The surface that the binder covered on the target, an LpdD-like chaperone-like domain-containing protein from Bacillota, had two parts: a loop rich in proline and arginine, and a patch where helix residues met a strand and short loops. The binder was a nanobody, and in each round a script made replacements in the working design, the best found so far. All structures and outcomes described here were computed rather than measured, and real binding may differ.

Target sequence: MREEIVFTCGEGRLGIQVQAILTGDGVAVFLTGGEKPHVGGVAMSVPRHPRTASGQRPQTWVTPRSGHRDSDVATLVAEQLCRETGCCAAVIAGIHIDRASRQEIDALVQNSLEAARLLADRIKQIVEIEHA

Starting nanobody: QVQLVESGGGLVQAGDSLRLSCAASGRTSGVYYMGWFRQAPGKERERVASINTLFGNTDYADSVKGRFTISRDNAKRTLYLQMNTLKPEDTAVYYCAALDSDYEDYWGQGTQVTVSS

The two are predicted to dock like this:
Amino acid sequence: MREEIVFTCGEGRLGIQVQAILTGDGVAVFLTGGEKPHVGGVAMSVPRHPRTASGQRPQTWVTPRSGHRDSDVATLVAEQLCRETGCCAAVIAGIHIDRASRQEIDALVQNSLEAARLLADRIKQIVEIEHA
Amino acid sequence: QVQLVESGGGLVQAGDSLRLSCAASGRTSGVYYMGWFRQAPGKERERVASINTLFGNTDYADSVKGRFTISRDNAKRTLYLQMNTLKPEDTAVYYCAALDSDYEDYWGQGTQVTVSS
């Protein structure tokens, strides 16, 4: 089974576009924004089991490209999706605005986190309908 | 806070079947993982089977694949473990476990399963 989810969070040059493919046990996400969409960083987060002998956190793999900011955003979004849904989440982020101010960078991060929240809610809605 | 209560354990002979139940109560809305673990005397607790409570996908330890089936009844908030073709090495205390979105672990009290040859 495959479901496609596409939306935008934020407006204008600060908008974050989400393109996601939902599978039976996970989600693959392409998160782009700003003026030059690209493949800037990749993160994959997998859920953990309850602790038995030693403490474990969700494992998140990160591969940077083009800069730390994209991989940081990919990490945050992947971890949030994994926490909220319990599924594997793979996120590619490519967000760029020429000469971004600090305020614009903060807005892009906040829009990316809001996008993650909205995507998690949409995944829950889709899965609940399919199981109804 | 989530409370888990196991039932269904007992003494059976090799080859028999047994079904374990785990009733979940409390704030279960944030729980995305439920599973069965077991601990034999002198051994560490090990995962037996798990289920994602949203997607329904399951995972099994190699030692139980094809013999055990995990399932859930959402309406009753109950997790099951159907154990077929039981072997003496399946003897253990079986625990129900849950994990919520804040990564808080919840464990039941355990139920003893003893398989004699």

Residues are numbered sequentially along each chain, not by an antibody convention. Replacements always belong to the binder, and the residues they contact to the target.

The first round tested Y33F/G56D/S101N. In CDR1, Y33 lay against the target's H49 and P50 and hydrogen-bonded to H49; G56 in CDR2 had no steady partner, and S101 in CDR3 grazed R83. On this prediction, the set would make binding weaker. The variant had no reliable pose. Loss of the tyrosine hydroxyl may have contributed, but its effect was not isolated.

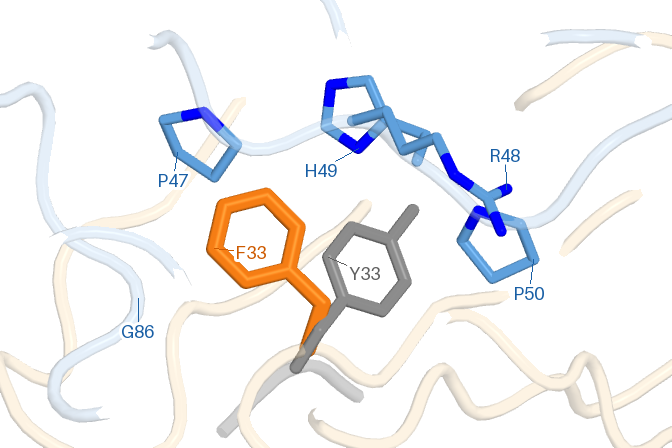
Y33F near the target's H49 and P50, with the old side chain in gray, the new one in orange and target residues in blue. These views use one predicted model apiece and draw its polar contacts as dashes; only those that persist from model to model count as bonds in the text.

The second round introduced F55I/G56R/A98P. F55, in CDR2, nestled among the target's L22, G24, D25, C87, I123 and V127, whereas G56 was free and A98 in CDR3 only brushed P50. The variant's modelled grip on the target loosened greatly, and its position became uncertain. A branched isoleucine may have fitted this largely nonpolar pocket poorly, and either of the other replacements could have strained a loop backbone.

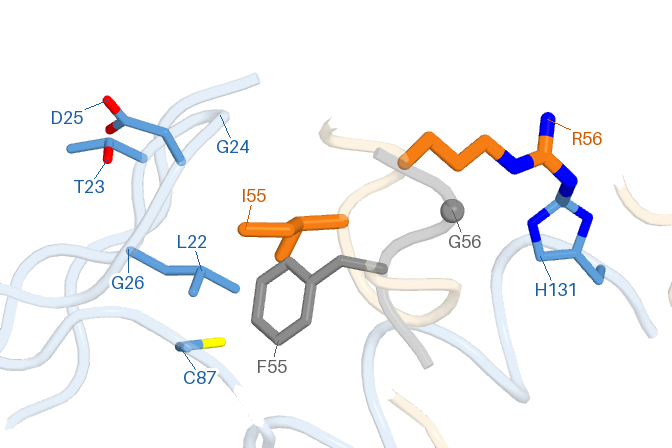
F55I and G56R with the target's L22 to G26, C87 and H131.

The third round made F55L alone, in the same pocket. The variant was predicted to lose affinity for the target and could not be placed with confidence. Leucine is hydrophobic but smaller than phenylalanine, which suggested that the starting interface relied on the ring's bulk or reach.

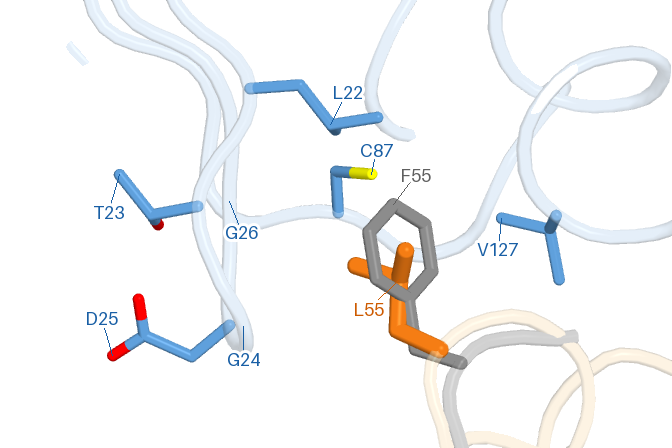
F55L with the target's L22 to G26, C87 and V127.

In the fourth round, S101R/Y103F/D105N altered CDR3. S101 lay at the edge of the target's R83, Y103 rested on P58 and R83, and D105 touched P50 while hydrogen-bonding to the backbone of R51. By the calculation, these replacements would weaken binding. No dependable pose emerged, but adding a positive charge and removing a negative one plausibly suited this arginine-rich surface badly.

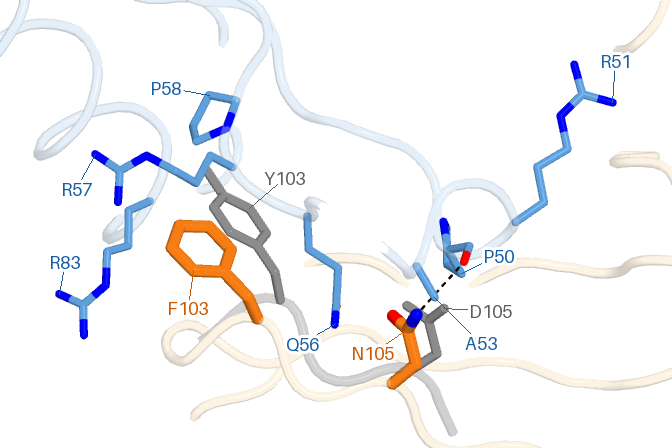
Y103F and D105N with the target's P50, R51, P58 and R83.

The fifth round combined Y33L/S50H/D105Y. Y33 and D105 both held the target's H49 to R51 stretch, while S50 in CDR2 made no lasting contact. The computed grip loosened, leaving no trustworthy arrangement to inspect. The changes to two residues that hydrogen-bonded to the same loop offered one explanation, and crowding by the histidine another.

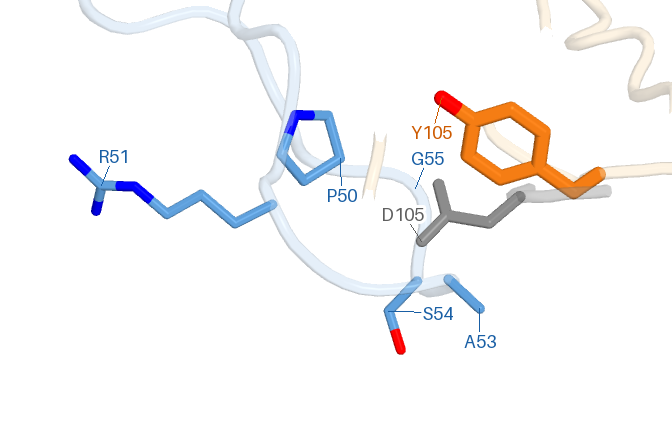
D105Y with the target's P50, R51 and A53 to G55.

The sixth round tried N52H/F55R/D105E. N52, in CDR2, hydrogen-bonded to the backbone of the target's G86, F55 occupied its pocket, and D105 met P50 and R51. This variant was expected to lose a great deal of affinity. Its pose was unresolved; a charged arginine in the nonpolar pocket was a likely cost, though inseparable from the other two changes.

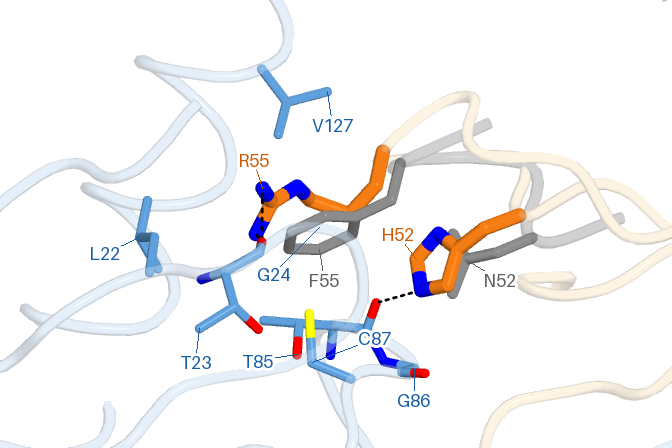
F55R and N52H with the target's L22 to G24, T85 to C87 and V127.

The seventh round, still on the starting sequence, made Y103Q, replacing the ring that lay on the target's P58 and R83. On this prediction, Y103Q would make binding stronger, and it entered the working design. Q103 stayed against R83 and hydrogen-bonded to R48 through both side chain and backbone, while the binder's framework residue R45 gained contact with T52. A flexible amide apparently served better here by engaging the target's basic loop.

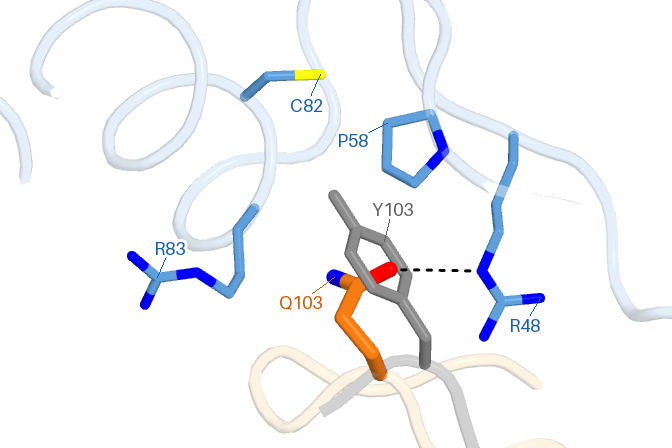
Y103Q with the target's R48, P58, C82 and R83.

The eighth round tested Y32Q in CDR1, where the tyrosine covered the target's T85 and G86. The modelled grip loosened sharply, and no pose could be trusted. With its neighbours as they then stood, position 32 seemed to need the broad face of the ring.

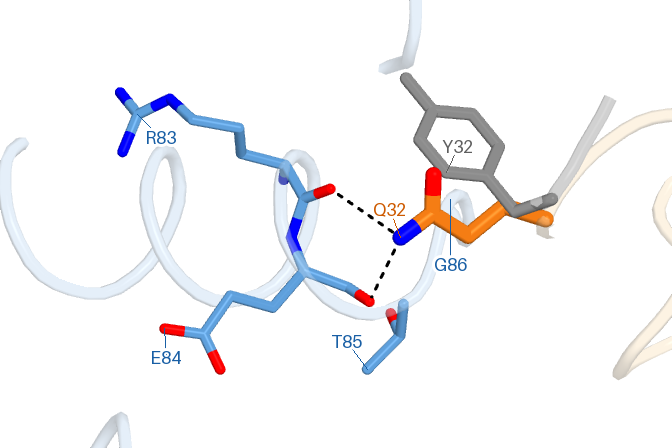
Y32Q with the target's R83 to G86.

The ninth round applied Y32Q/F55L/E104D. Besides the ring on the target's T85 and G86 and the ring in the pocket, this changed E104, a CDR3 residue that skimmed R48. A large loss of affinity was predicted. The binder could not be reliably positioned, and shortening the acidic side chain evidently failed to offset two replacements that had each been unfavorable alone.

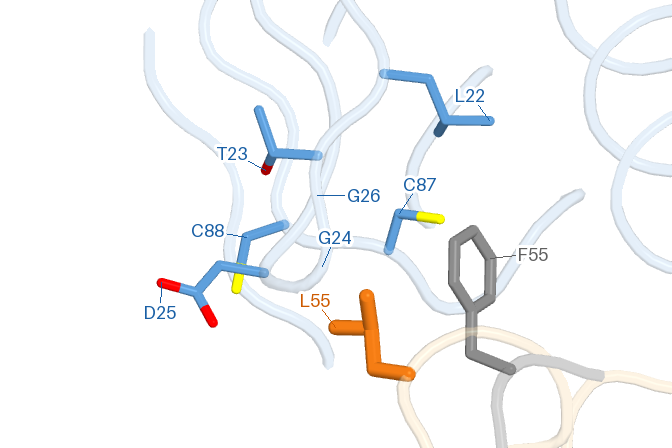
F55L with the target's L22 to G26, C87 and C88.

The tenth round made D105W. In the working design, D105 formed salt bridges with the target's R48 and R51, in addition to its P50 contact and its bond to the R51 backbone. As computed, D105W would make binding much weaker. Although no credible pose remained, a bulky, neutral indole cannot form those salt bridges, which pointed to a need for a small acid here.

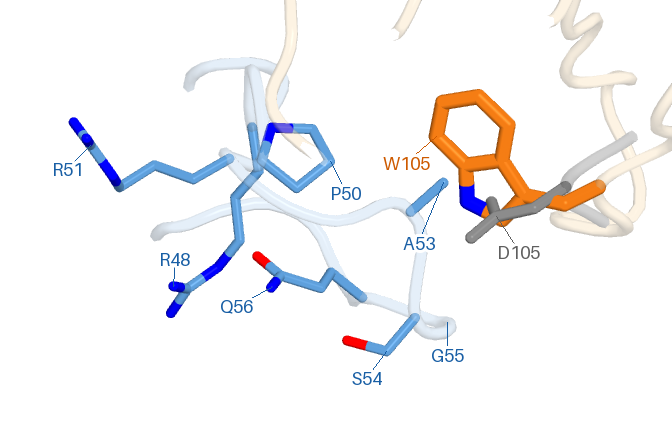
D105W with the target's R48, P50, R51 and A53 to Q56.

The eleventh round introduced Y33K/N52L/L99Q. Y33 lay on the target's H49 and P50, N52 bonded to the G86 backbone, and L99 in CDR3 leaned on R48. The predicted grip loosened markedly, with no clear placement of the binder. A lysine facing the basic loop may have been repelled, although any of the three could have contributed.

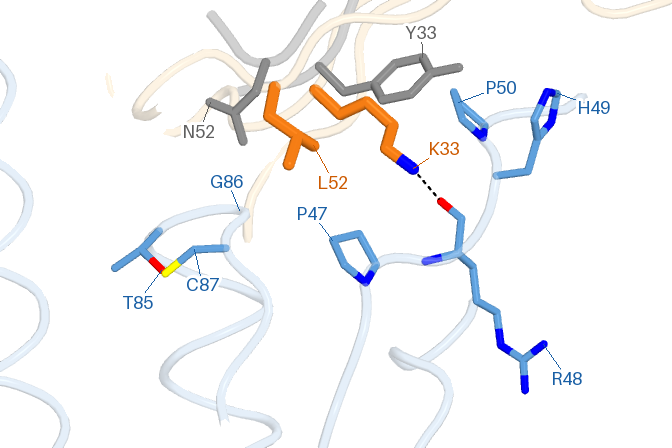
N52L and Y33K with the target's P47 to P50 and T85 to C87.

The twelfth round combined Y32Q/N52Y/F55L. The old residues met adjoining parts of the target: Y32 at T85 and G86, N52 at the G86 backbone, and F55 in the pocket beside C87. The variant was predicted to gain affinity and became the working design.

Q32 hydrogen-bonded to the R83 backbone and touched G86, and Y52 rested on P47. L55 kept L22, G24, D25 and C87, exchanging I123 and V127 for M1 and G26. Elsewhere, the binder's E44 bonded to S54 and its L99 reached P50, while its R45 left T52, its Q103 left R83, and its L54 lost a backbone bond to H131. Since Y32Q/F55L had fared badly alongside E104D, the tyrosine at 52 probably allowed a shifted fit in which the two smaller residues worked. N52Y was never tested alone, however.

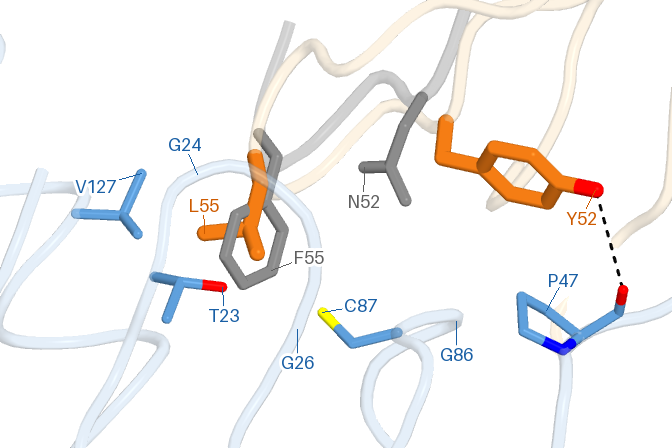
F55L and N52Y with the target's G24, P47, G86, C87 and V127.

The thirteenth round made L99A/D100A/E104D in CDR3. L99 lay against the target's R48 and P50, D100 had no regular partner, and E104 just reached R48. On this prediction, the set would strengthen binding, and all three were carried forward. A99 retained P50, A100 brushed R48, and D104 made a backbone hydrogen bond to R48, while the side chain of the binder's Q103 lost its bond to that arginine. Smaller side chains may together have let the CDR3 backbone settle around R48.

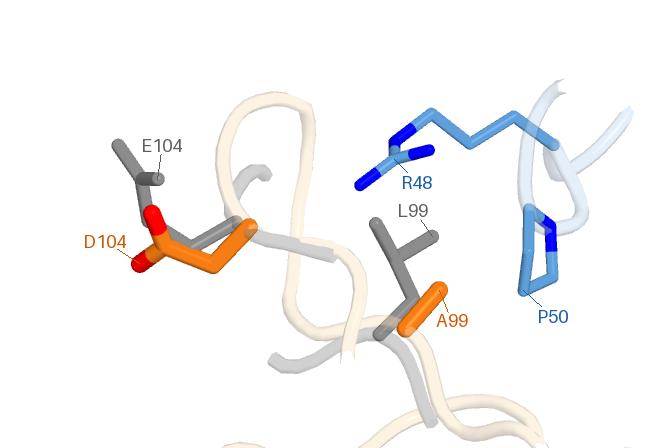
L99A and E104D with the target's R48 and P50.

The fourteenth round tested D102N, at a CDR3 position with no persistent target contact. The modelled grip neither tightened nor loosened appreciably, and the working design kept D102. The asparagine also found no partner, suggesting that this charge mattered little.

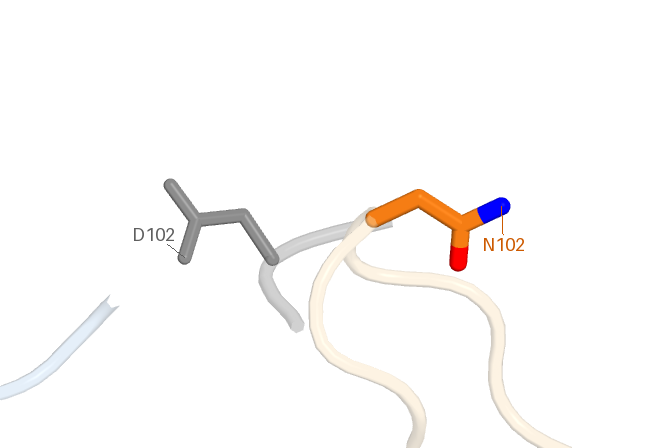
D102N, with the old binder laid onto the new pose and no target residue near enough to draw.

The fifteenth round made S50G in CDR2, where the serine had no stable contact with the target. The variant was expected to gain affinity, and the replacement was kept. G50 made no steady contact either, but the binder's R47 and Y52 both gained hydrogen bonds to H49, and Y52 also packed against it. The benefit was presumably indirect, with glycine giving its neighbours room or flexibility.

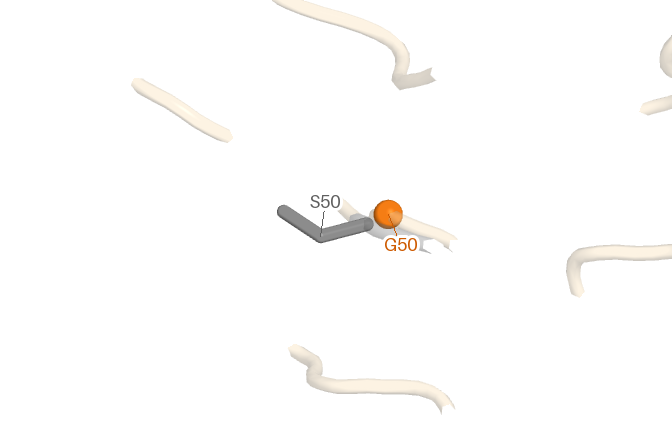
S50G, with no target residue within drawing range.

The best design overall therefore carried Y32Q/S50G/N52Y/F55L/L99A/D100A/Y103Q/E104D. It was predicted to bind far better than the starting nanobody, and its interface was modelled with confidence.

Final nanobody: QVQLVESGGGLVQAGDSLRLSCAASGRTSGVQYMGWFRQAPGKERERVAGIYTLLGNTDYADSVKGRFTISRDNAKRTLYLQMNTLKPEDTAVYYCAAAASDQDDYWGQGTQVTVSS

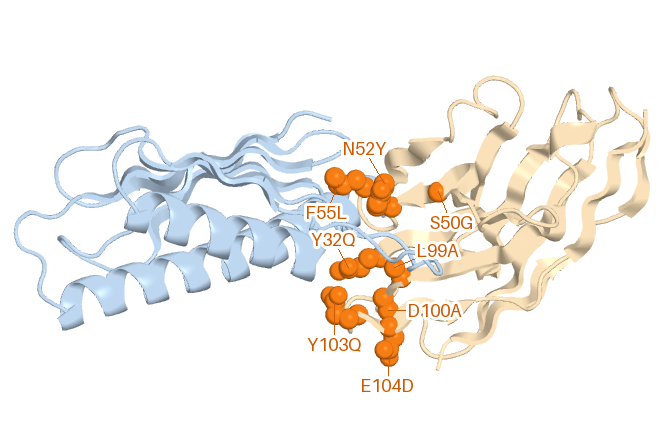
The final complex, with the target in pale blue, the binder in pale orange and side chains that differ from the start as orange spheres.

Taken together, the predictions favored a binder that enclosed the target's P47 to T52 loop. Its R48 and R51 were best met by an aspartate at binder position 105 and by backbone hydrogen bonds from CDR3, with glutamine preferred to tyrosine at 103 and short side chains, as a group, at 99, 100 and 104. The target's P50 was surrounded by the binder's aromatic Y33, F37 and W107 and its small A97 and A99. H49 was held by the binder's Y33, R47 and Y52, apparently helped by glycine at 50.

On the neighbouring patch, the favored designs kept hydrophobic side chains at binder positions 54 and 55, and accepted Q32 and L55 only together with Y52. The predictions argued against giving up the rings at 32 or 55 in isolation and against a bulky, neutral residue at 105. Less firmly, because the evidence came from combined replacements, they also disfavored replacing Y33 or adding positive charge opposite this arginine-rich surface.